Client: The target is a DUF2750 domain-containing protein from Alteromonadaceae.

Target sequence: MLDNDSIHTVTQMREKDAIWILKDDDGCVMLTTDEEDGVPVWSSQEQAVAWTSDDWSHCEPLSINVETWLKKWTVGLMQDQLVIMLNPSEFQEEGVVTSPEAFAEALTK

Starting minibinder: MKEIKISDKDYEKNLKKLIKFYKKNKNDPNFRAKLFVRRPLPDEDNKYYVIVVRFKKYPDLIFEFYFEEDDYEEFKKIKKKIKKLFKQ

Structure prediction before any mutation:
């Protein structure tokens, strides 16, 4: 169950029709924690770009529209047993963790 | 460009090389390993899950693991072993 700030974040993604990830020549950025692996996503290009410092400076932001996320990314992330990490930042390095299923449900409300 | 890339199709053999190098350096207070992980994008020609290990003290040295999509379980196993190694 997502909190109010996370619901707002996903609502922005839905309204803008854009979910931002980071990528490089090796593929989509994943983050790994002690508990789980996940894909960081951002509600804006600016927030994704803010993450691209130091070791991440070669990465570039990429927007995924909601339809493509629901059809291809949700299924792939479920198959890989990955979580979604909403809006990671220097203040919350793992963002808010949610499942691909819960994220997809929020995108469709 | 002076990057030294250490890679092997045998994931366990490549992991043993990484472990040997890590243990050789573990007592150096300036030695710090960093782990970078990637997955394929569904719409692109990227076909590999990728693990890259870099070291701050040895910036030109890279250990690389490339896992085809049907090797996803080995990708997870190797990643966990590397994370465990770095906790030691």
């Amino acid at each position: 169950m997502l909190d109010n700030d996370s619901i707002h974040t996903v609502t922005q993604m839905r309204e803008k029709d854009a979910i931002w990830i980071l990528k490089d020549d090796d593929g989509c950025v994943m983050l790994t924690t002690d508990e789980e692996d996940g894909v960081p996503v951002w509600s804006s290009q600016e927030q994704a770009v803010a993450w691209t410092s130091d070791d991440w400076s070669h990465c570039e932001p990429l927007s995924i529209n909601v339809e493509t996320w629901l059809k291809k990314w949700t299924v792939g992330l479920m198959q890989d047993q990955l979580v979604i990490m909403l809006n990671p930042s220097e203040f919350q390095e793992e963002g808010v963790v949610t499942s691909p299923e819960a994220f997809a449900e929020a995108l469709t409300k | 460009m002076k990057e030294i890339k250490i890679s092997d199709k045998d994931y366990e053999k490549n992991l043993k090389k990484l472990i040997k190098f890590y243990k050789k350096n573990k007592n150096d207070p300036n030695f710090r390993a960093k782990l970078f992980v990637r997955r394929p994008l569904p719409d692109e020609d990227n076909k590999y899950y990728v693990i890259v290990v870099r070291f701050k003290k040895y910036p030109d040295l890279i250990f690389e693991f490339y896992f085809e999509e049907d090797d996803y379980e080995e990708f997870k196993k190797i990643k966990k072993k590397i994370k465990k190694l770095f906790k030691q």

All structures and binding effects here are computed predictions, not measurements.

For the first step, are R38->N and E44->G worth making in the binder?

Consultant: Not for binding; no change is expected, so the starting design remains the baseline. On the binder's second strand, R38 forms a salt bridge with target D24 and lies along target D26 through V29. N38 instead hydrogen-bonds to D24 and the backbone of target G27 and C28, which may compensate. Binder E44, in a loop, only grazes target K23, so glycine gives up little.

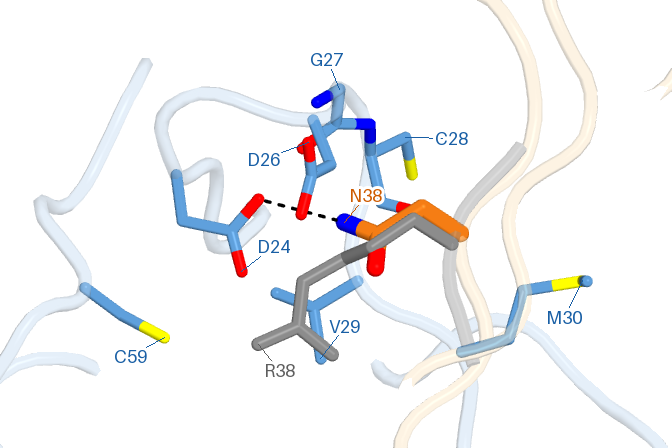
Binder R38->N near target D24 and D26 through M30, with the old side chain gray, the new one orange and target residues blue. Here and below, any dashes link polar atoms that lie close in one sampled model; the text follows the consensus of the predictions, so the two can differ.

Client: Does L41->I reduce how well the binder holds onto the target?

Consultant: No, the predicted hold becomes firmer, and I41 enters the baseline. Leucine in this binder loop rests against target K23, G27, C28 and W73. Isoleucine keeps those neighbors and also reaches target L62. It is similarly hydrophobic but branches closer to the backbone, a shape that may fit this patch better.

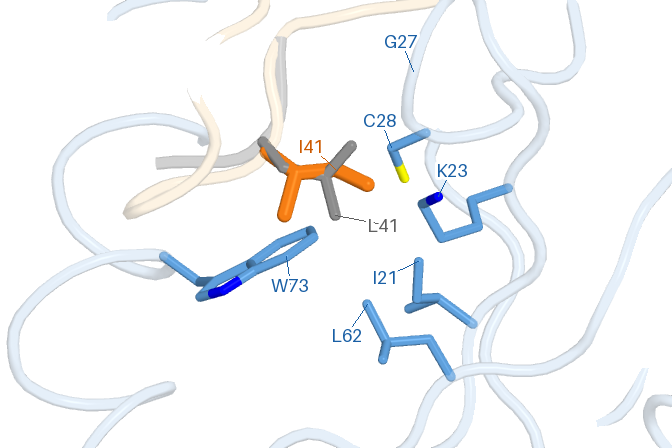
Binder L41->I among target I21, K23, G27, C28, L62 and W73.

Client: What's the binding outcome of Y49->F?

Consultant: No meaningful shift is predicted, and the baseline keeps tyrosine. From the binder's third strand, Y49 leans on target D80 and hydrogen-bonds to it. Phenylalanine lacks the hydroxyl and hardly reaches D80, so that bond appears dispensable here.

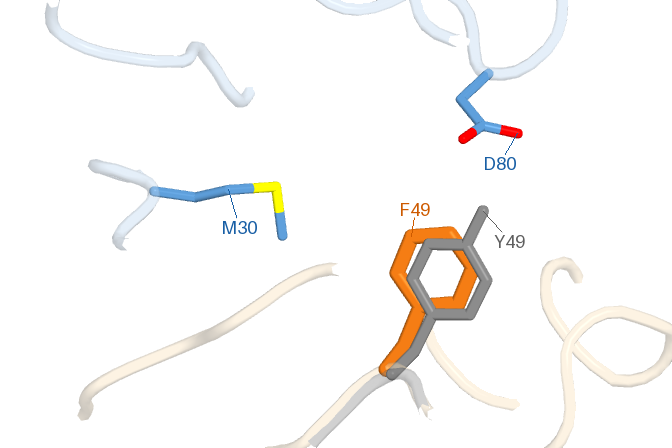
Binder Y49->F beside target M30 and D80.

Client: Verdict on I41->M with Y49->D?

Consultant: Highly detrimental to predicted binding, so neither is kept. The binder cannot be placed reliably, leaving its new contacts unknown. Methionine may fit the patch around target W73 less well than isoleucine, and aspartate may be repelled by target D80, but this step cannot separate the two.

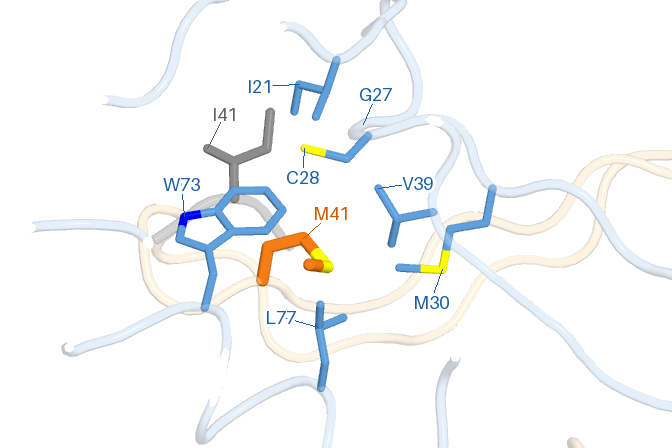
Binder I41->M with target I21, C28, M30, W73 and L77.

Client: With R39->Q and I41->Q, does the binder become less sticky toward the target?

Consultant: Yes, far less sticky in the prediction, and the baseline stands. Binder R39, on the second strand, pairs with target D80 and lies against target C28, M30 and L77. Glutamine removes its charge, while the other substitution makes a hydrophobic loop position polar. Either could hurt, though the modelled arrangement is too uncertain to show what the glutamines touch.

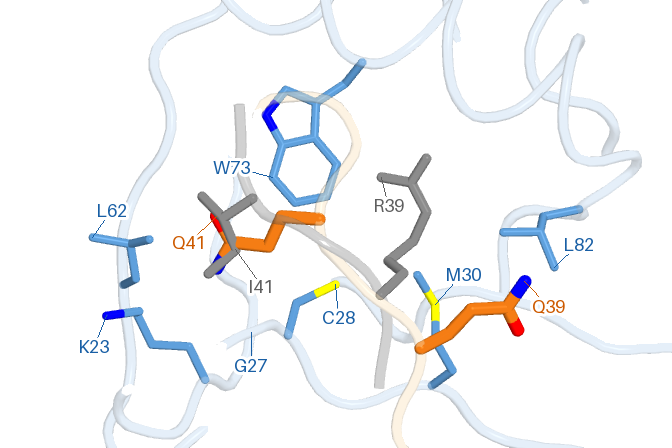
Binder R39->Q and I41->Q with target K23, C28, M30, L62 and W73.

Client: I'm thinking about K87->E for the binder. Worth it?

Consultant: Not for binding, which is expected to stay level, so K87 remains. This lysine in the binder's second helix makes a salt bridge with target D34, whereas glutamate finds no lasting partner. An ion pair so near the end of the chain may contribute little.

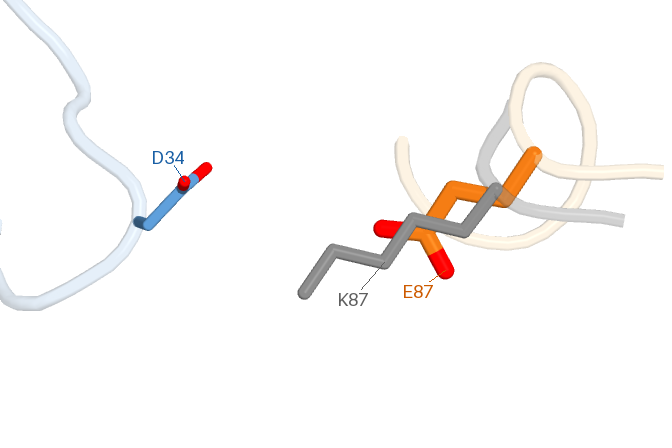
Binder K87->E near target D34.

Client: Does E44->G alone loosen the binder's hold?

Consultant: No, the computed hold is unaffected, and the baseline is unchanged. In the current baseline, binder E44 has a salt bridge with target K23, which glycine loses. Nearby, binder N46 trades a hydrogen bond to the backbone of target D26 for packing against D26 and G27. The loop seems able to adjust at little cost.

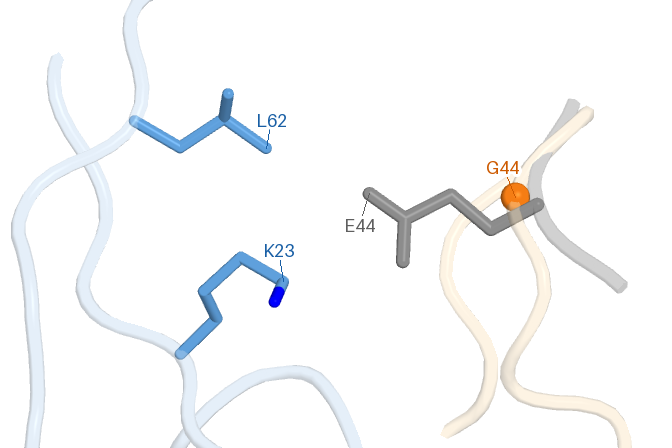
Binder E44->G beside target K23 and L62.

Client: What does Y66->F do to binding?

Consultant: Nothing appreciable is predicted, so it is not carried forward. On the binder's fourth strand, either ring only brushes target D26. The hydroxyl has no evident job at the interface of this baseline.

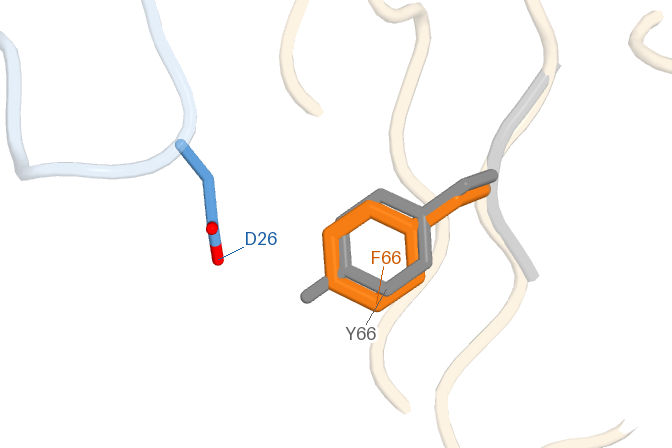
Binder Y66->F near target D26.

Client: Your verdict on E44->Y together with Y72->K?

Consultant: Beneficial, by prediction, and both join the baseline. Binder Y44 gives up the salt bridge with target K23 and settles against target L62. In the binder's second helix, Y72 touches target D80 and hydrogen-bonds to its backbone; the lysine replacing it forms a salt bridge with that residue. Binder K76 and K79 also gain packing against target D80 and D37, respectively. A positive charge plausibly suits this acidic surface, but neither substitution can be credited alone.

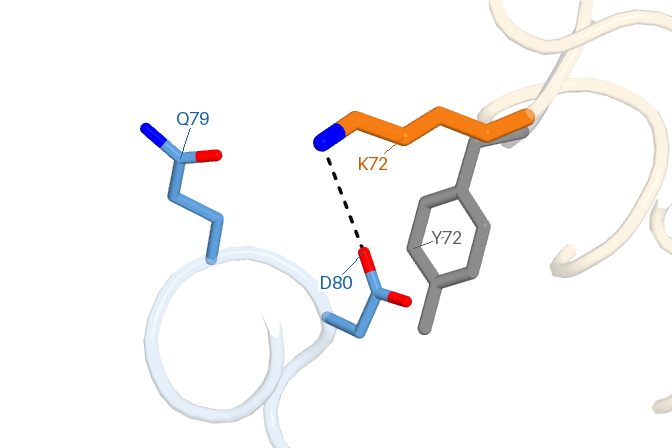
Binder Y72->K beside target Q79 and D80.

Client: Is the binder less sticky with K34->R and F75->K?

Consultant: Yes, it is modelled as less sticky, and both are dropped. On the second strand, binder R34 preserves the lysine's packing and salt bridge with target D55. In the second helix, binder F75 skims target M30, while K75 pairs with target D37. Meanwhile, binder K76 and K79 lose their packing against the target, and binder E64 sits near the like-charged target D26. Those shifts may outweigh the added salt bridge.

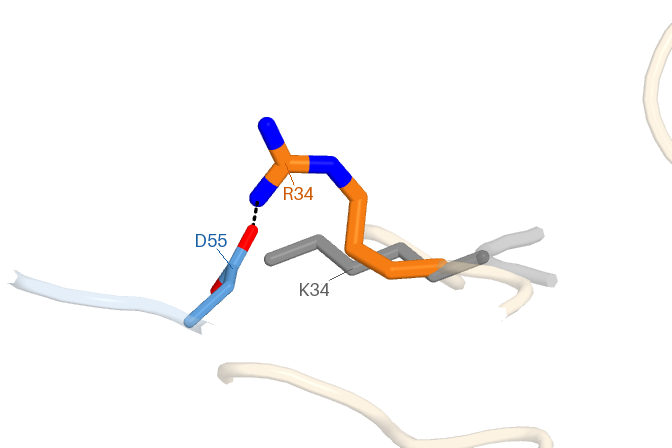
Binder K34->R next to target D55.

Client: Would E3->K be worth making?

Consultant: Not for binding; no change is expected, and E3 stays. Neither side chain makes lasting contact with the target from this loop near the binder's N-terminus. Extra positive charge seems to offer little without a partner.

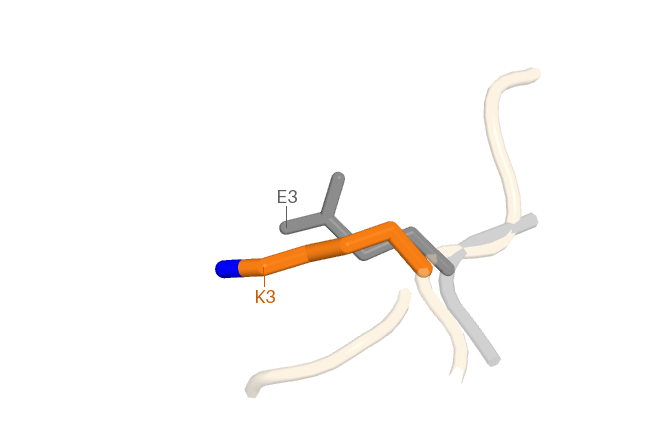
Binder E3->K, with no target residue close enough to be drawn.

Client: Does Y44->R weaken the hold on the target?

Consultant: No, the predicted hold is about the same, and the baseline retains Y44. Arginine still meets target L62 and adds contact with target K23, but that brings like charges together. Binder I41 also loses contact with target W73. The gains and losses may cancel, or this position may simply be tolerant.

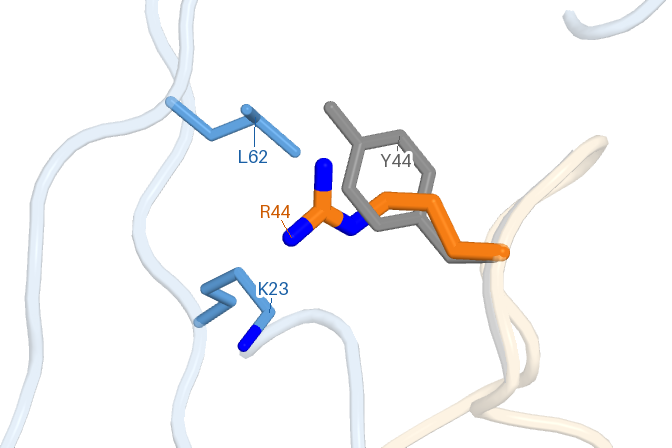
Binder Y44->R beside target K23 and L62.

Client: What's the binding outcome of K34->P plus K83->L?

Consultant: A large predicted reduction, so both lysines stay. Binder P34 loses the salt bridge with target D55, and proline, lacking a backbone NH, may also disturb the strand. In the second helix, binder L83 still touches target T32 but loses the lysine's salt bridge with target D37 and its hydrogen bond to the backbone of target T33. With both sites altered, the share of each is unclear.

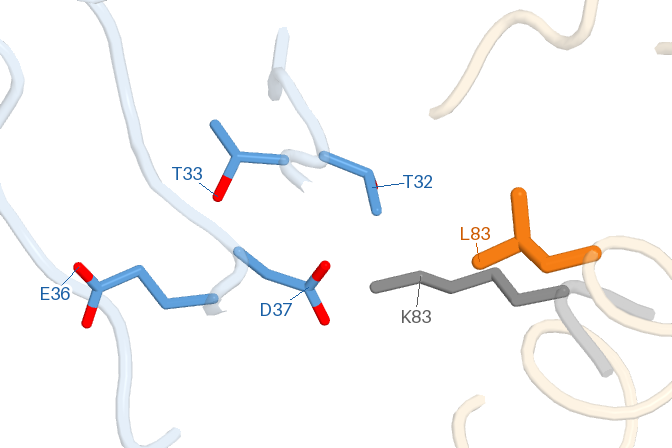
Binder K83->L among target T32, T33, E36 and D37.

Client: Verdict on R39->A with Y66->F?

Consultant: Strongly detrimental in the prediction; the baseline stands. Binder A39 keeps the backbone hydrogen bond with target C28 and contact with target M30, but is too short for target L77 and L82 and has no charge for target D80. Binder I41 also slips off target W73. Losing arginine is a likely cause, since Y66->F alone is neutral in the earlier step. However, binder Y66 hydrogen-bonds to target D26 in this baseline, so removing its hydroxyl could now matter.

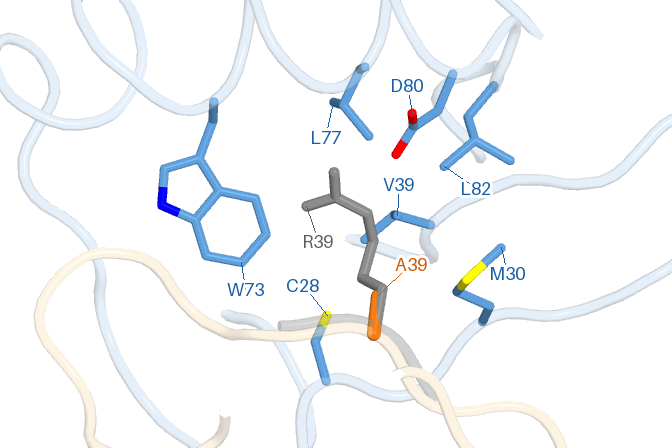
Binder R39->A with target C28, M30, L77, D80 and L82.

Client: And if R39->A comes with Y49->L, does the binder become less sticky?

Consultant: Yes, it is expected to be less sticky, and neither is adopted. Alanine again keeps the backbone bond while losing the salt bridge with target D80. Binder L49 cannot replace tyrosine's hydrogen bond to D80 and only grazes it and target M30. Binder K83 also loses its ion pair with target D37. The recurring losses point toward binder R39, although no step isolates it.

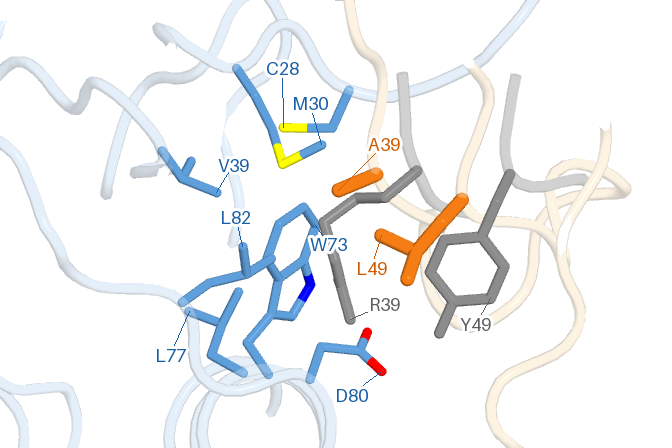
Binder R39->A and Y49->L with target C28, M30, L77, D80 and L82.

Client: I'm considering V37->L. Worth it?

Consultant: Probably, yes. A gain in binding is predicted, and L37 enters the baseline. On the binder's second strand, both residues lie against target M30 and share a backbone hydrogen bond with it. Leucine drops valine's contact with target T32, while binder K83 switches from packing against T32 to hydrogen-bonding with it. That rearrangement may help, but the contacts do not clearly explain the gain.

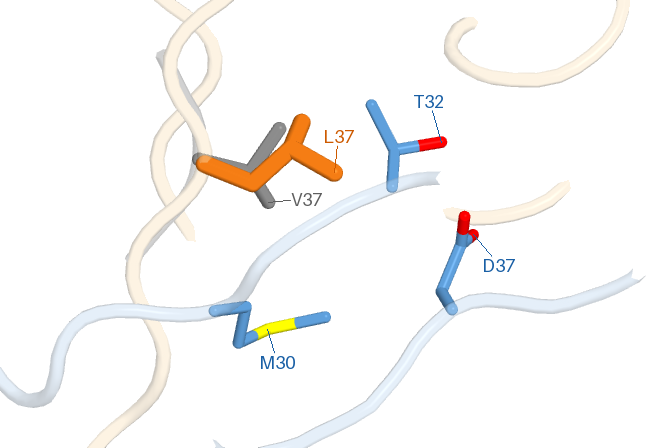
Binder V37->L near target M30, T32 and D37.

Client: Do R38->H and K79->R reduce the binder's hold?

Consultant: Yes, the computed hold is reduced, so both are set aside. Binder H38 covers the same target stretch as arginine, with a hydrogen bond to target D24 replacing the salt bridge. Binder R79 keeps the lysine's pairing with target D37. The lost bridge is a doubtful explanation by itself, because the R38->N variant also lacks it and comes out level. Indirect changes may contribute: binder I41 leaves target W73, binder K76 loses its bond to the backbone of target Q79, and binder E64 approaches target D26.

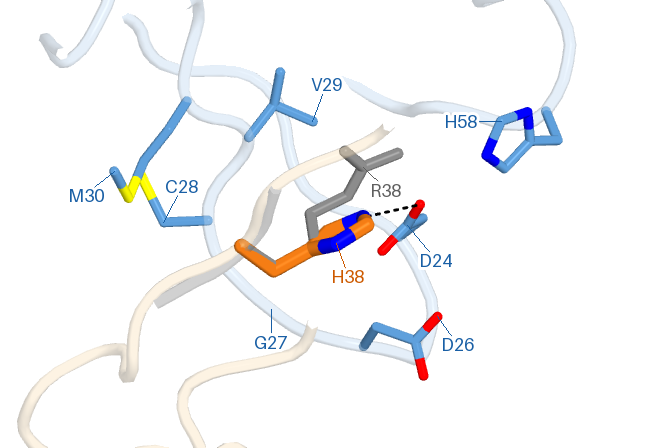
Binder R38->H near target D24, D26 through M30, and H58.

Client: What's the binding outcome of V52->F?

Consultant: No meaningful shift is predicted, and valine stays. On the binder's third strand, the larger ring rests against target D26, which valine scarcely reaches. But binder V50 loses its own contact with D26, and binder K34 no longer packs against target D55, so the bulk seems only to redistribute contact.

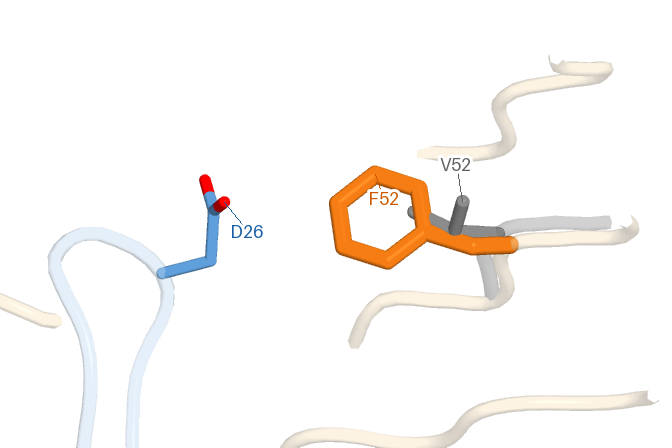
Binder V52->F beside target D26.

Client: Which design comes out best overall?

Consultant: The one carrying L41->I, E44->Y, Y72->K and V37->L. It is predicted to bind far better than the start, and its interface is modelled with confidence.

Final sequence: MKEIKISDKDYEKNLKKLIKFYKKNKNDPNFRAKLFLRRPIPDYDNKYYVIVVRFKKYPDLIFEFYFEEDDKEEFKKIKKKIKKLFKQ

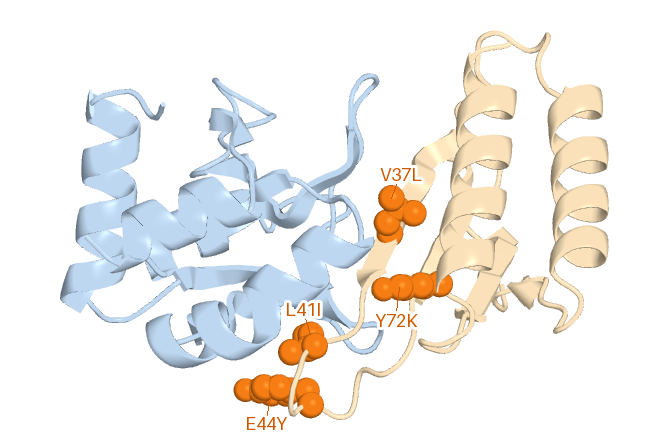
The whole final complex, with the target pale blue, the binder pale orange and side chains that differ from the start as orange spheres.

Client: So what does this target want from a binder?

Consultant: The predictions favor a strand that pairs its backbone with target C28 and M30 through binder positions 39 and 37, supported by well-shaped hydrophobic side chains. The clearest evidence, from single substitutions, is for leucine at binder 37, against target M30, and isoleucine at binder 41, against target L62 and W73.

Around that center, they favor positive side chains facing the target's aspartates: binder R39 and K72 at target D80, binder K34 at target D55, and binder K79 and K83 at target D37. That support comes from paired substitutions, so individual contributions are less certain. Binder 38 suits arginine beside target D24, though asparagine appears tolerated. Binder positions 3, 44, 52 and 87 show latitude, and 49 accepts either tyrosine or phenylalanine.

The predictions argue against combinations that remove binder R39, put methionine or glutamine at 41, strip the aromatic ring from 49, or pair proline at 34 with leucine at 83. They also disfavor K34->R with F75->K, and R38->H with K79->R, so keeping or adding a salt bridge appears insufficient when the neighboring contacts suffer.